User: The target is an HD-GYP domain-containing protein from unclassified Acidobacteriota.

Target sequence: MVPGADPEAVADEQRRAHQLRVVVDLTCAVLRQGRLRRAEAEELVAATRRRALELFPGKEDVFDLVLAPRFARLLEEFVRPRDGARVLPFRRR

Starting nanobody, numbered sequentially: AVQLQASGGGFVQPGGSLRLSCAASGFTFSTYAMGWFRQAPGKEREFVSAIYRFIDFAYYADSVKGRFTISRDNSKNTVYLQMNSLRAEDTATYYCAATRGVPVRAEEEYDYWGQGTQVTVSS

This is the structural model for those sequences.
């Protein structure tokens, strides 16, 4: 962000950026816990994308290049495939 | 002190509708996820629905999906449960709950609990 723009626009962008960080961090934490079914986790990621684009309209490419691969990796690592796996309960000691 | 006050229960015929409300005080409502649970006499408490904070995202138990809708209004510190197409098996005490953690199906993840409101569906 370039300093020297309208102070109200800069403050608003900073507020929206903070909100996006909070939303992304929450989504990552939920995915890492592995307590969602795969379909629910995918719905959460989709809801996160919609929220990000409400905060920053027109930034689809940024989301898809920067955040979506991160979420895809978390889904792969922490969230079980939707129908094939025999899995013990998500709670671990 | 944290308080969750559930209301809106009552007697309704099968196929009817009710809207439950849960008014919150004593904490910053917008930073909590909210859930609804229910317990019929002699049964274990079971998950009904949960709604996230910050994101318009909600979960539902399979038995209520398509019939119940959870929503929240941060300006009124209130979470709602719109219950449509009610059935006798929906008869229970309905409890609202709040967490700053993950709003999952497990009741042990919820920090605060309301007193409940009775829903009776009689045919």
């Amino acid at each position: 962000m370039v300093p020297g723009a309208d102070p109200e626009a800069v403050a608003d962008e900073q507020r929206r950026a903070h909100q996006l960080r909070v939303v992304v961090d929450l989504t990552c934490a939920v995915l890492r816990q592995g307590r969602l079914r795969r379909a629910e986790a995918e719905e959460l990621v989709a809801a996160t994308r919609r929220r990000a684009l409400e905060l920053f309209p027109g930034k689809e490419d940024v989301f898809d290049l920067v955040l979506a691969p991160r979420f895809a990796r978390l889904l792969e690592e922490f969230v079980r495939p939707r129908d094939g796996a025999r899995v013990l309960p998500f709670r671990r000691r | 002190a944290v308080q969750l006050q559930a209301s809106g229960g009552g007697f309704v015929q099968p196929g009817g509708s009710l809207r439950l409300s849960c008014a919150a005080s004593g904490f910053t409502f917008s930073t909590y996820a909210m859930g609804w649970f229910r317990q019929a006499p002699g049964k274990e408490r079971e998950f009904v629905s949960a709604i996230y904070r910050f994101i318009d995202f909600a979960y539902y138990a399979d038995s209520v999906k398509g019939r119940f809708t959870i929503s929240r209004d941060n300006s009124k510190n209130t979470v709602y449960l719109q219950m449509n197409s009610l059935r006798a098996e929906d008869t229970a005490t309905y409890y609202c709950a709040a967490t700053r953690g993950v709003p999952v199906r497990a009741e042990e993840e919820y920090d605060y609990w309301g007193q409940g409101t009775q829903v009776t569906v009689s045919s």

Advisor: All structures and binding effects here are computed predictions, not experimental findings.

User: Would the replacements R53P, F54Y and F57Y in CDR2 strengthen the binder's grip?

Advisor: Yes, they strengthen predicted binding, and this design becomes the parent sequence. Binder Pro53 keeps the contact with target Leu26. Tyr54 extends from target Val22 to Gln19 and Val23, and gains a backbone hydrogen bond to Arg51. Tyr57 still lies against target Glu43, Leu44 and Ala47, adding a hydrogen bond to the Glu40 backbone. No single replacement can take the credit.

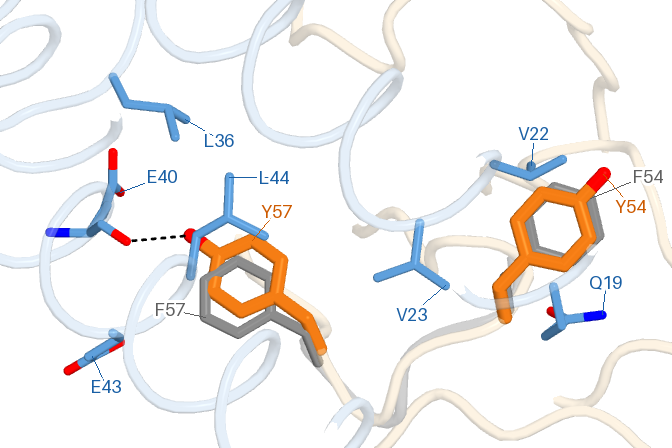
F57Y and F54Y, with old side chains gray, new ones orange, and target residues including Val22 and Glu40 blue. These views use one predicted model apiece and draw its polar contacts as dashes; the description keeps to bonds found in a majority of the models.

User: How do P53A and D56S in CDR2 change affinity?

Advisor: They probably lower it sharply, and no reliable binding arrangement is predicted. In the parent sequence, Pro53 rests on target Leu26, while Asp56 only grazes Ala47 and Arg50. Losing proline's rigidity may loosen the loop, though the two effects cannot be separated.

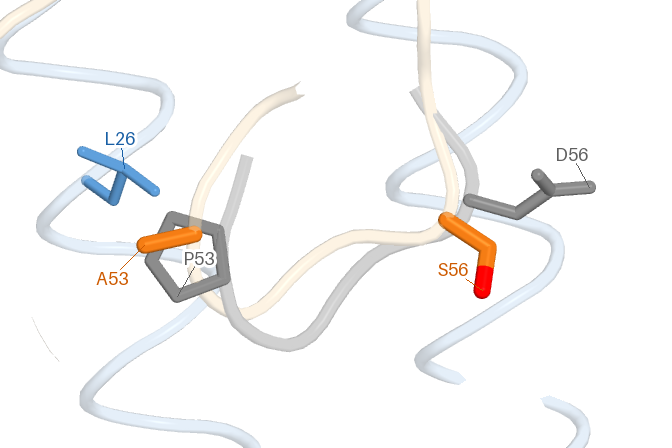
D56S and P53A, with target Leu26.

User: Is binding better after Y54F, Y57F and, in CDR3, V102P?

Advisor: Not better; predicted binding is about unchanged, so the parent sequence stays. Binder Phe54 loses target Gln19 and Phe57 loses the Glu40 hydrogen bond, but both rings keep their other contacts. Pro102 holds target Val30 and Gln33 while giving up Ala29. The rings seem to matter more than their hydroxyls.

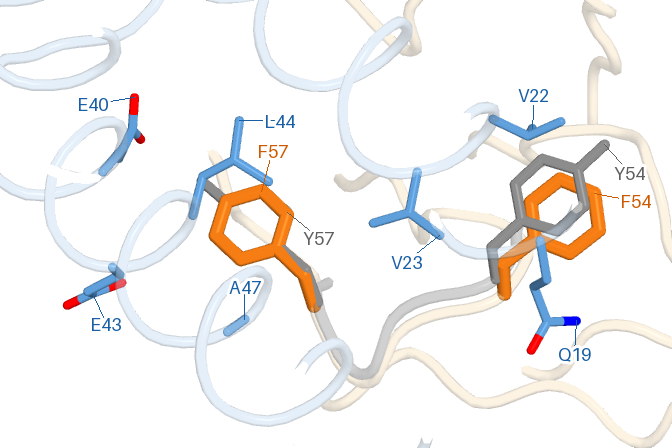
Y57F and Y54F, with target Gln19, Val22, Glu40 and Leu44.

User: Can Y54L with V102Q be regarded as beneficial?

Advisor: No, the pair is predicted to be detrimental. Binder Leu54 keeps target Val22, Val23 and Arg51 but loses Gln19. Polar Gln102 leaves valine's place against target Ala29, Val30 and Gln33 and merely brushes Leu26, suggesting that this patch prefers a nonpolar partner. Binder Val104 and Glu109 also let go of target Arg35.

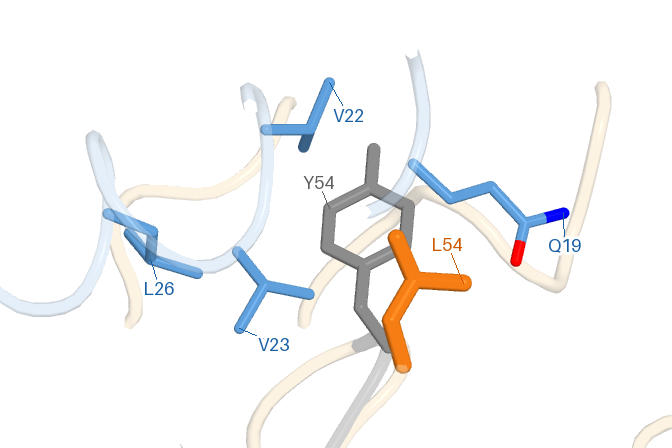
Y54L, with target Gln19, Val22, Val23 and Leu26.

User: Are Y54F and the CDR3 replacement A106R expected to enhance or reduce affinity?

Advisor: They are expected to reduce it. Binder Phe54 loses target Gln19 and Val23. Where Ala106 hardly reaches target Arg35, Arg106 puts a positive charge beside it, and binder Glu109 loses its salt bridge there. Repulsion is a plausible cause.

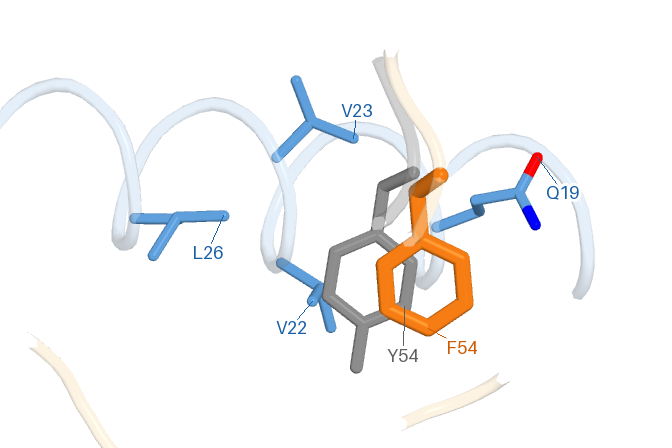
Y54F, with target Gln19, Val22, Val23 and Leu26.

User: Do Y54S and Y57H strengthen or weaken the complex?

Advisor: They weaken the modelled complex. Binder Ser54 keeps the backbone hydrogen bond to target Arg51 but loses Gln19, Val22 and Val23. His57 retains tyrosine's packing without the bond to target Glu40, and the binder shifts. Serine is probably too small and polar to cover the valines.

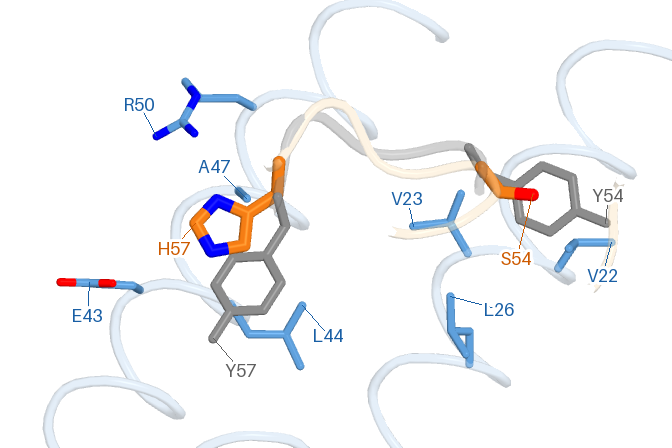
Y57H and Y54S, with target Val22, Val23, Glu43 and Leu44.

User: Would D56V, with G101Y and P103L in CDR3, tighten the grip?

Advisor: No, the predicted grip weakens. Binder Val56 stays peripheral, and Tyr101 finds no steady partner where glycine grazes target Leu26. Leu103 trades proline's faint contacts with target Leu26 and Val30 for Arg35. The binder moves, and its Arg105 and Glu109 lose salt bridges to target Glu40 and Arg35, which may outweigh the new packing.

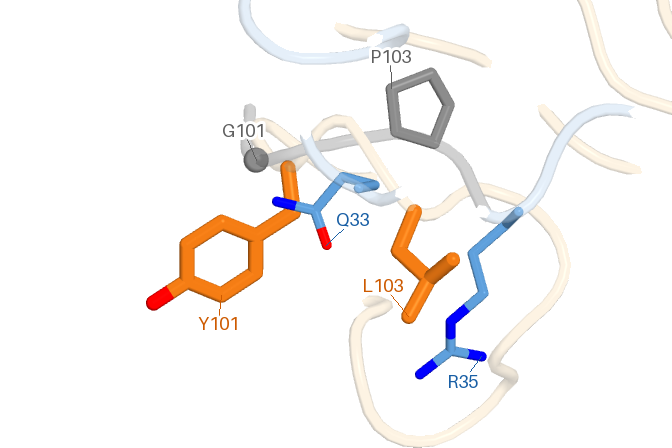
P103L and G101Y, with target Gln33 and Arg35 and the old binder laid onto the new pose.

User: How do Y57F and V102P alone change affinity?

Advisor: They probably leave it about unchanged, by prediction, and are not kept. Binder Phe57 holds target Glu43 and Leu44 but loses Ala47 and the Glu40 bond. Pro102 keeps only target Ala29, while binder Tyr59 gains Leu36. The outcome matches the design that also carries Y54F, suggesting that the hydroxyl at 54 adds little.

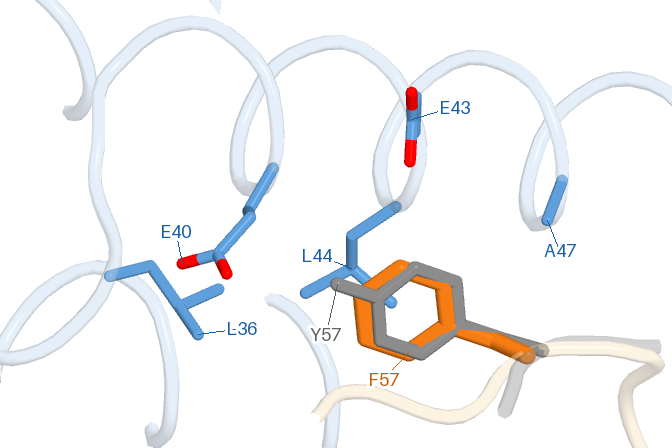
Y57F, with target Leu36, Glu40, Glu43, Leu44 and Ala47.

User: Is binding better after Y52F in CDR2 and P103N in CDR3, or not?

Advisor: Far better in the prediction, and this becomes the parent sequence. Binder Phe52 keeps target Leu26 and Val30 but loses Leu44, and Asn103 settles against Arg35. The binder shifts, bringing its Ile55 onto target Leu26 and its Tyr59 onto Leu36. Binder Arg105 escapes the like charge of target Arg37, although Val104 and Glu109 lose Arg35. A better overall seating may explain the gain, but neither replacement is isolated here.

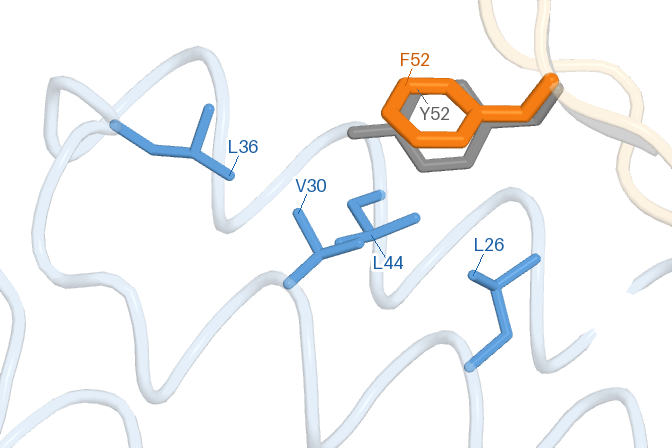
Y52F, with target Leu26, Val30, Leu36 and Leu44.

User: Can Y54W and N103Y be regarded as beneficial?

Advisor: No, they are predicted to be highly detrimental, leaving no trustworthy pose. In the parent sequence, Tyr54 meets target Val22 and Arg51, and Asn103 meets Arg35. Either larger ring may be too bulky, but there are no dependable new contacts to confirm that.

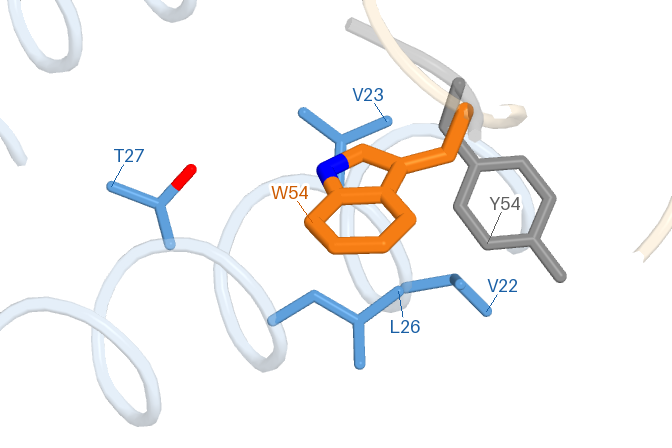
Y54W, with target Val22, Val23, Leu26 and Thr27.

User: Are F52Y, Y54F and Y57F expected to enhance or reduce affinity?

Advisor: They are expected to do neither, so the parent sequence stands. Binder positions 52 and 54 keep their contacts. Phe57 exchanges its hydrogen bond for packing against target Leu36 and Glu40. Since restoring Tyr52 costs little in this combination, P103N may be the larger part of the earlier gain.

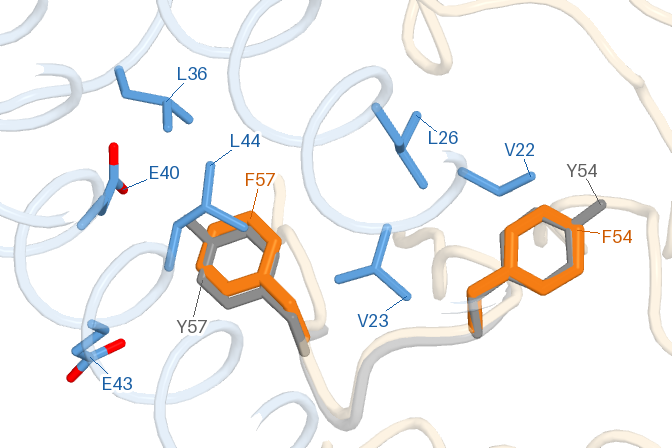
Y57F and Y54F, with target Val22, Leu36, Glu40 and Leu44.

User: Do D56V, N103D and R105Q strengthen or weaken the complex?

Advisor: Neither, according to the predictions, and they are not carried forward. Binder Asp103 turns the contact with target Arg35 into a salt bridge, while Gln105 loses arginine's hydrogen bond to that residue's backbone. These CDR3 changes may offset each other. Binder Val56 only skims target Ala47.

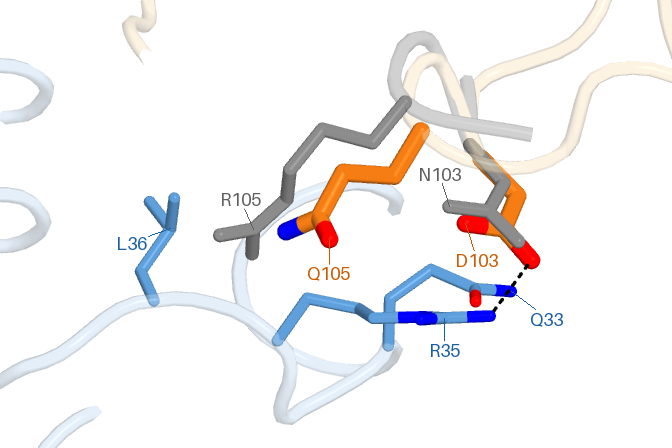
N103D and R105Q, with target Gln33, Arg35 and Leu36.

User: Would Y54F, Y57L and N103Y strengthen the grip?

Advisor: No, the predicted grip is much weaker, and the binder cannot be placed with confidence. Phe54 is tolerated in other designs, so suspicion falls on Leu57, which removes the ring lying against target Glu43 and Leu44, and Tyr103, which adds bulk where asparagine meets target Arg35. Both Tyr103 designs fare badly, though neither isolates it.

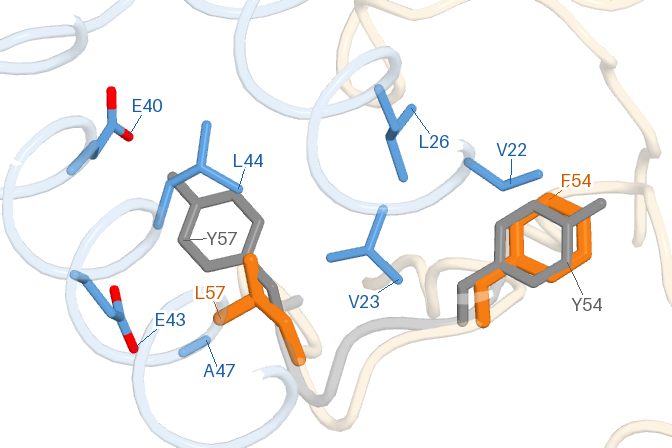
Y57L and Y54F, with target Val22, Glu40, Glu43 and Leu44.

User: How do Y54F, Y57P and R105Q change affinity?

Advisor: They probably lower it greatly, with no convincing complex predicted. Binder Phe54 and Gln105 each appear in neutral designs, which points toward Pro57. Proline removes the side chain that reaches target Glu40, Glu43 and Leu44, and may distort the CDR2 backbone.

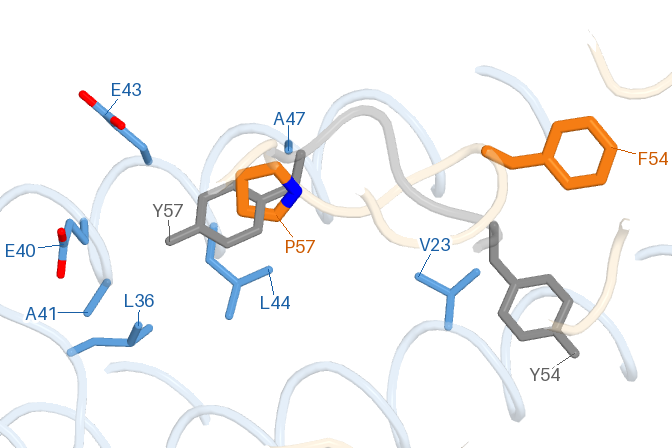
Y57P and Y54F laid onto the parent's pose, with target Val23, Glu40, Glu43 and Leu44.

User: Is binding better after F52T and P53R?

Advisor: No, predicted binding is far worse, and the pose is uncertain. In the parent sequence both positions touch target Leu26, and Phe52 also covers Val30. The starting nanobody accommodates Arg53, so replacing the ring at 52 with small, polar threonine is the likelier cause.

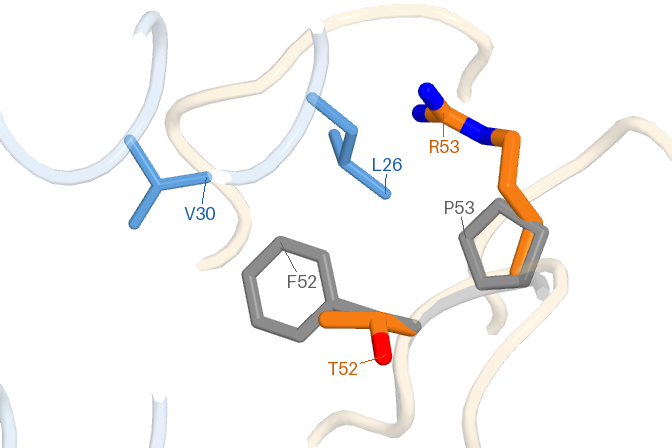
F52T and P53R laid onto the parent's pose, with target Leu26 and Val30.

User: Can Y54D and Y57R be regarded as beneficial?

Advisor: No, they are predicted to be severely detrimental, with no dependable arrangement to inspect. The binder's tyrosines cover target Val22 and Leu44. Burying charges against those nonpolar residues is probably costly, even with target Glu40 and Glu43 available to attract an arginine.

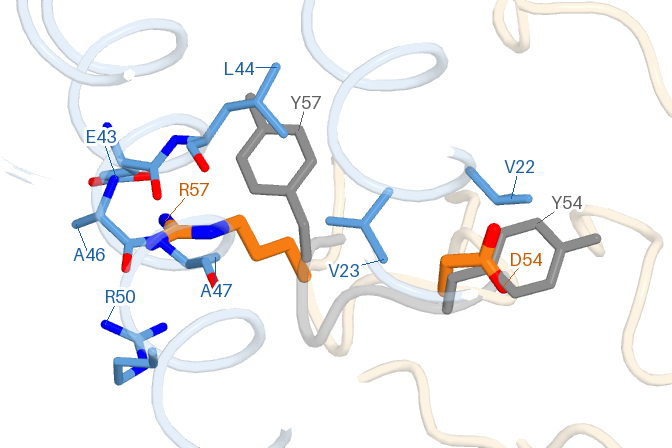
Y57R and Y54D laid onto the parent's pose, with target Val22, Val23, Glu43 and Leu44.

User: Which design is best overall, and what does this target want from a binder?

Advisor: The best carries Y52F, R53P, F54Y, F57Y and P103N. Its predicted binding is far better than the starting nanobody's, with moderate confidence in the interface.

Final sequence: AVQLQASGGGFVQPGGSLRLSCAASGFTFSTYAMGWFRQAPGKEREFVSAIFPYIDYAYYADSVKGRFTISRDNSKNTVYLQMNSLRAEDTATYYCAATRGVNVRAEEEYDYWGQGTQVTVSS

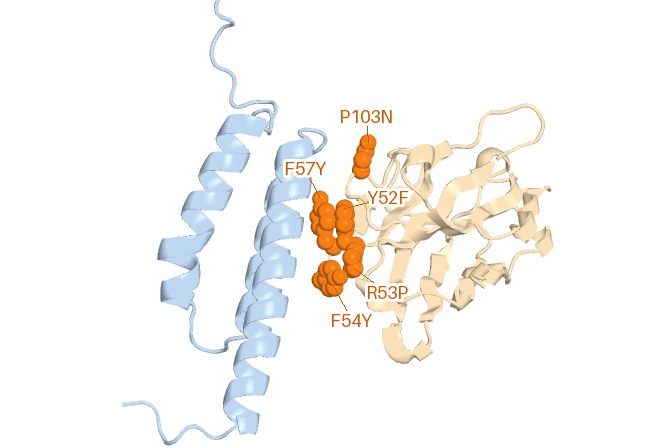
The whole final complex, with the target pale blue, the binder pale orange, and side chains that differ from the start as orange spheres.

The predictions favor an aromatic, largely nonpolar CDR2 against the target's helices. Phenylalanine or tyrosine suits binder position 52 over target Leu26 and Val30, position 54 over Val22, and position 57 over Glu43 and Leu44. Their hydroxyls appear optional. Binder Pro53, Ile55 and Tyr59 extend this surface, and framework Asp62 pairs with target Arg37.

In CDR3, they favor compact, nonpolar valine or proline at 102, near target Val30, and small, polar asparagine or aspartate at 103, facing target Arg35.

They disfavor designs that lose the aromatic rings at binder positions 52, 54 or 57, put charges at 54 and 57, introduce bulky Trp54 or Tyr103, or place Arg106 beside target Arg35. Because every design combines replacements, these preferences for individual positions remain inferences.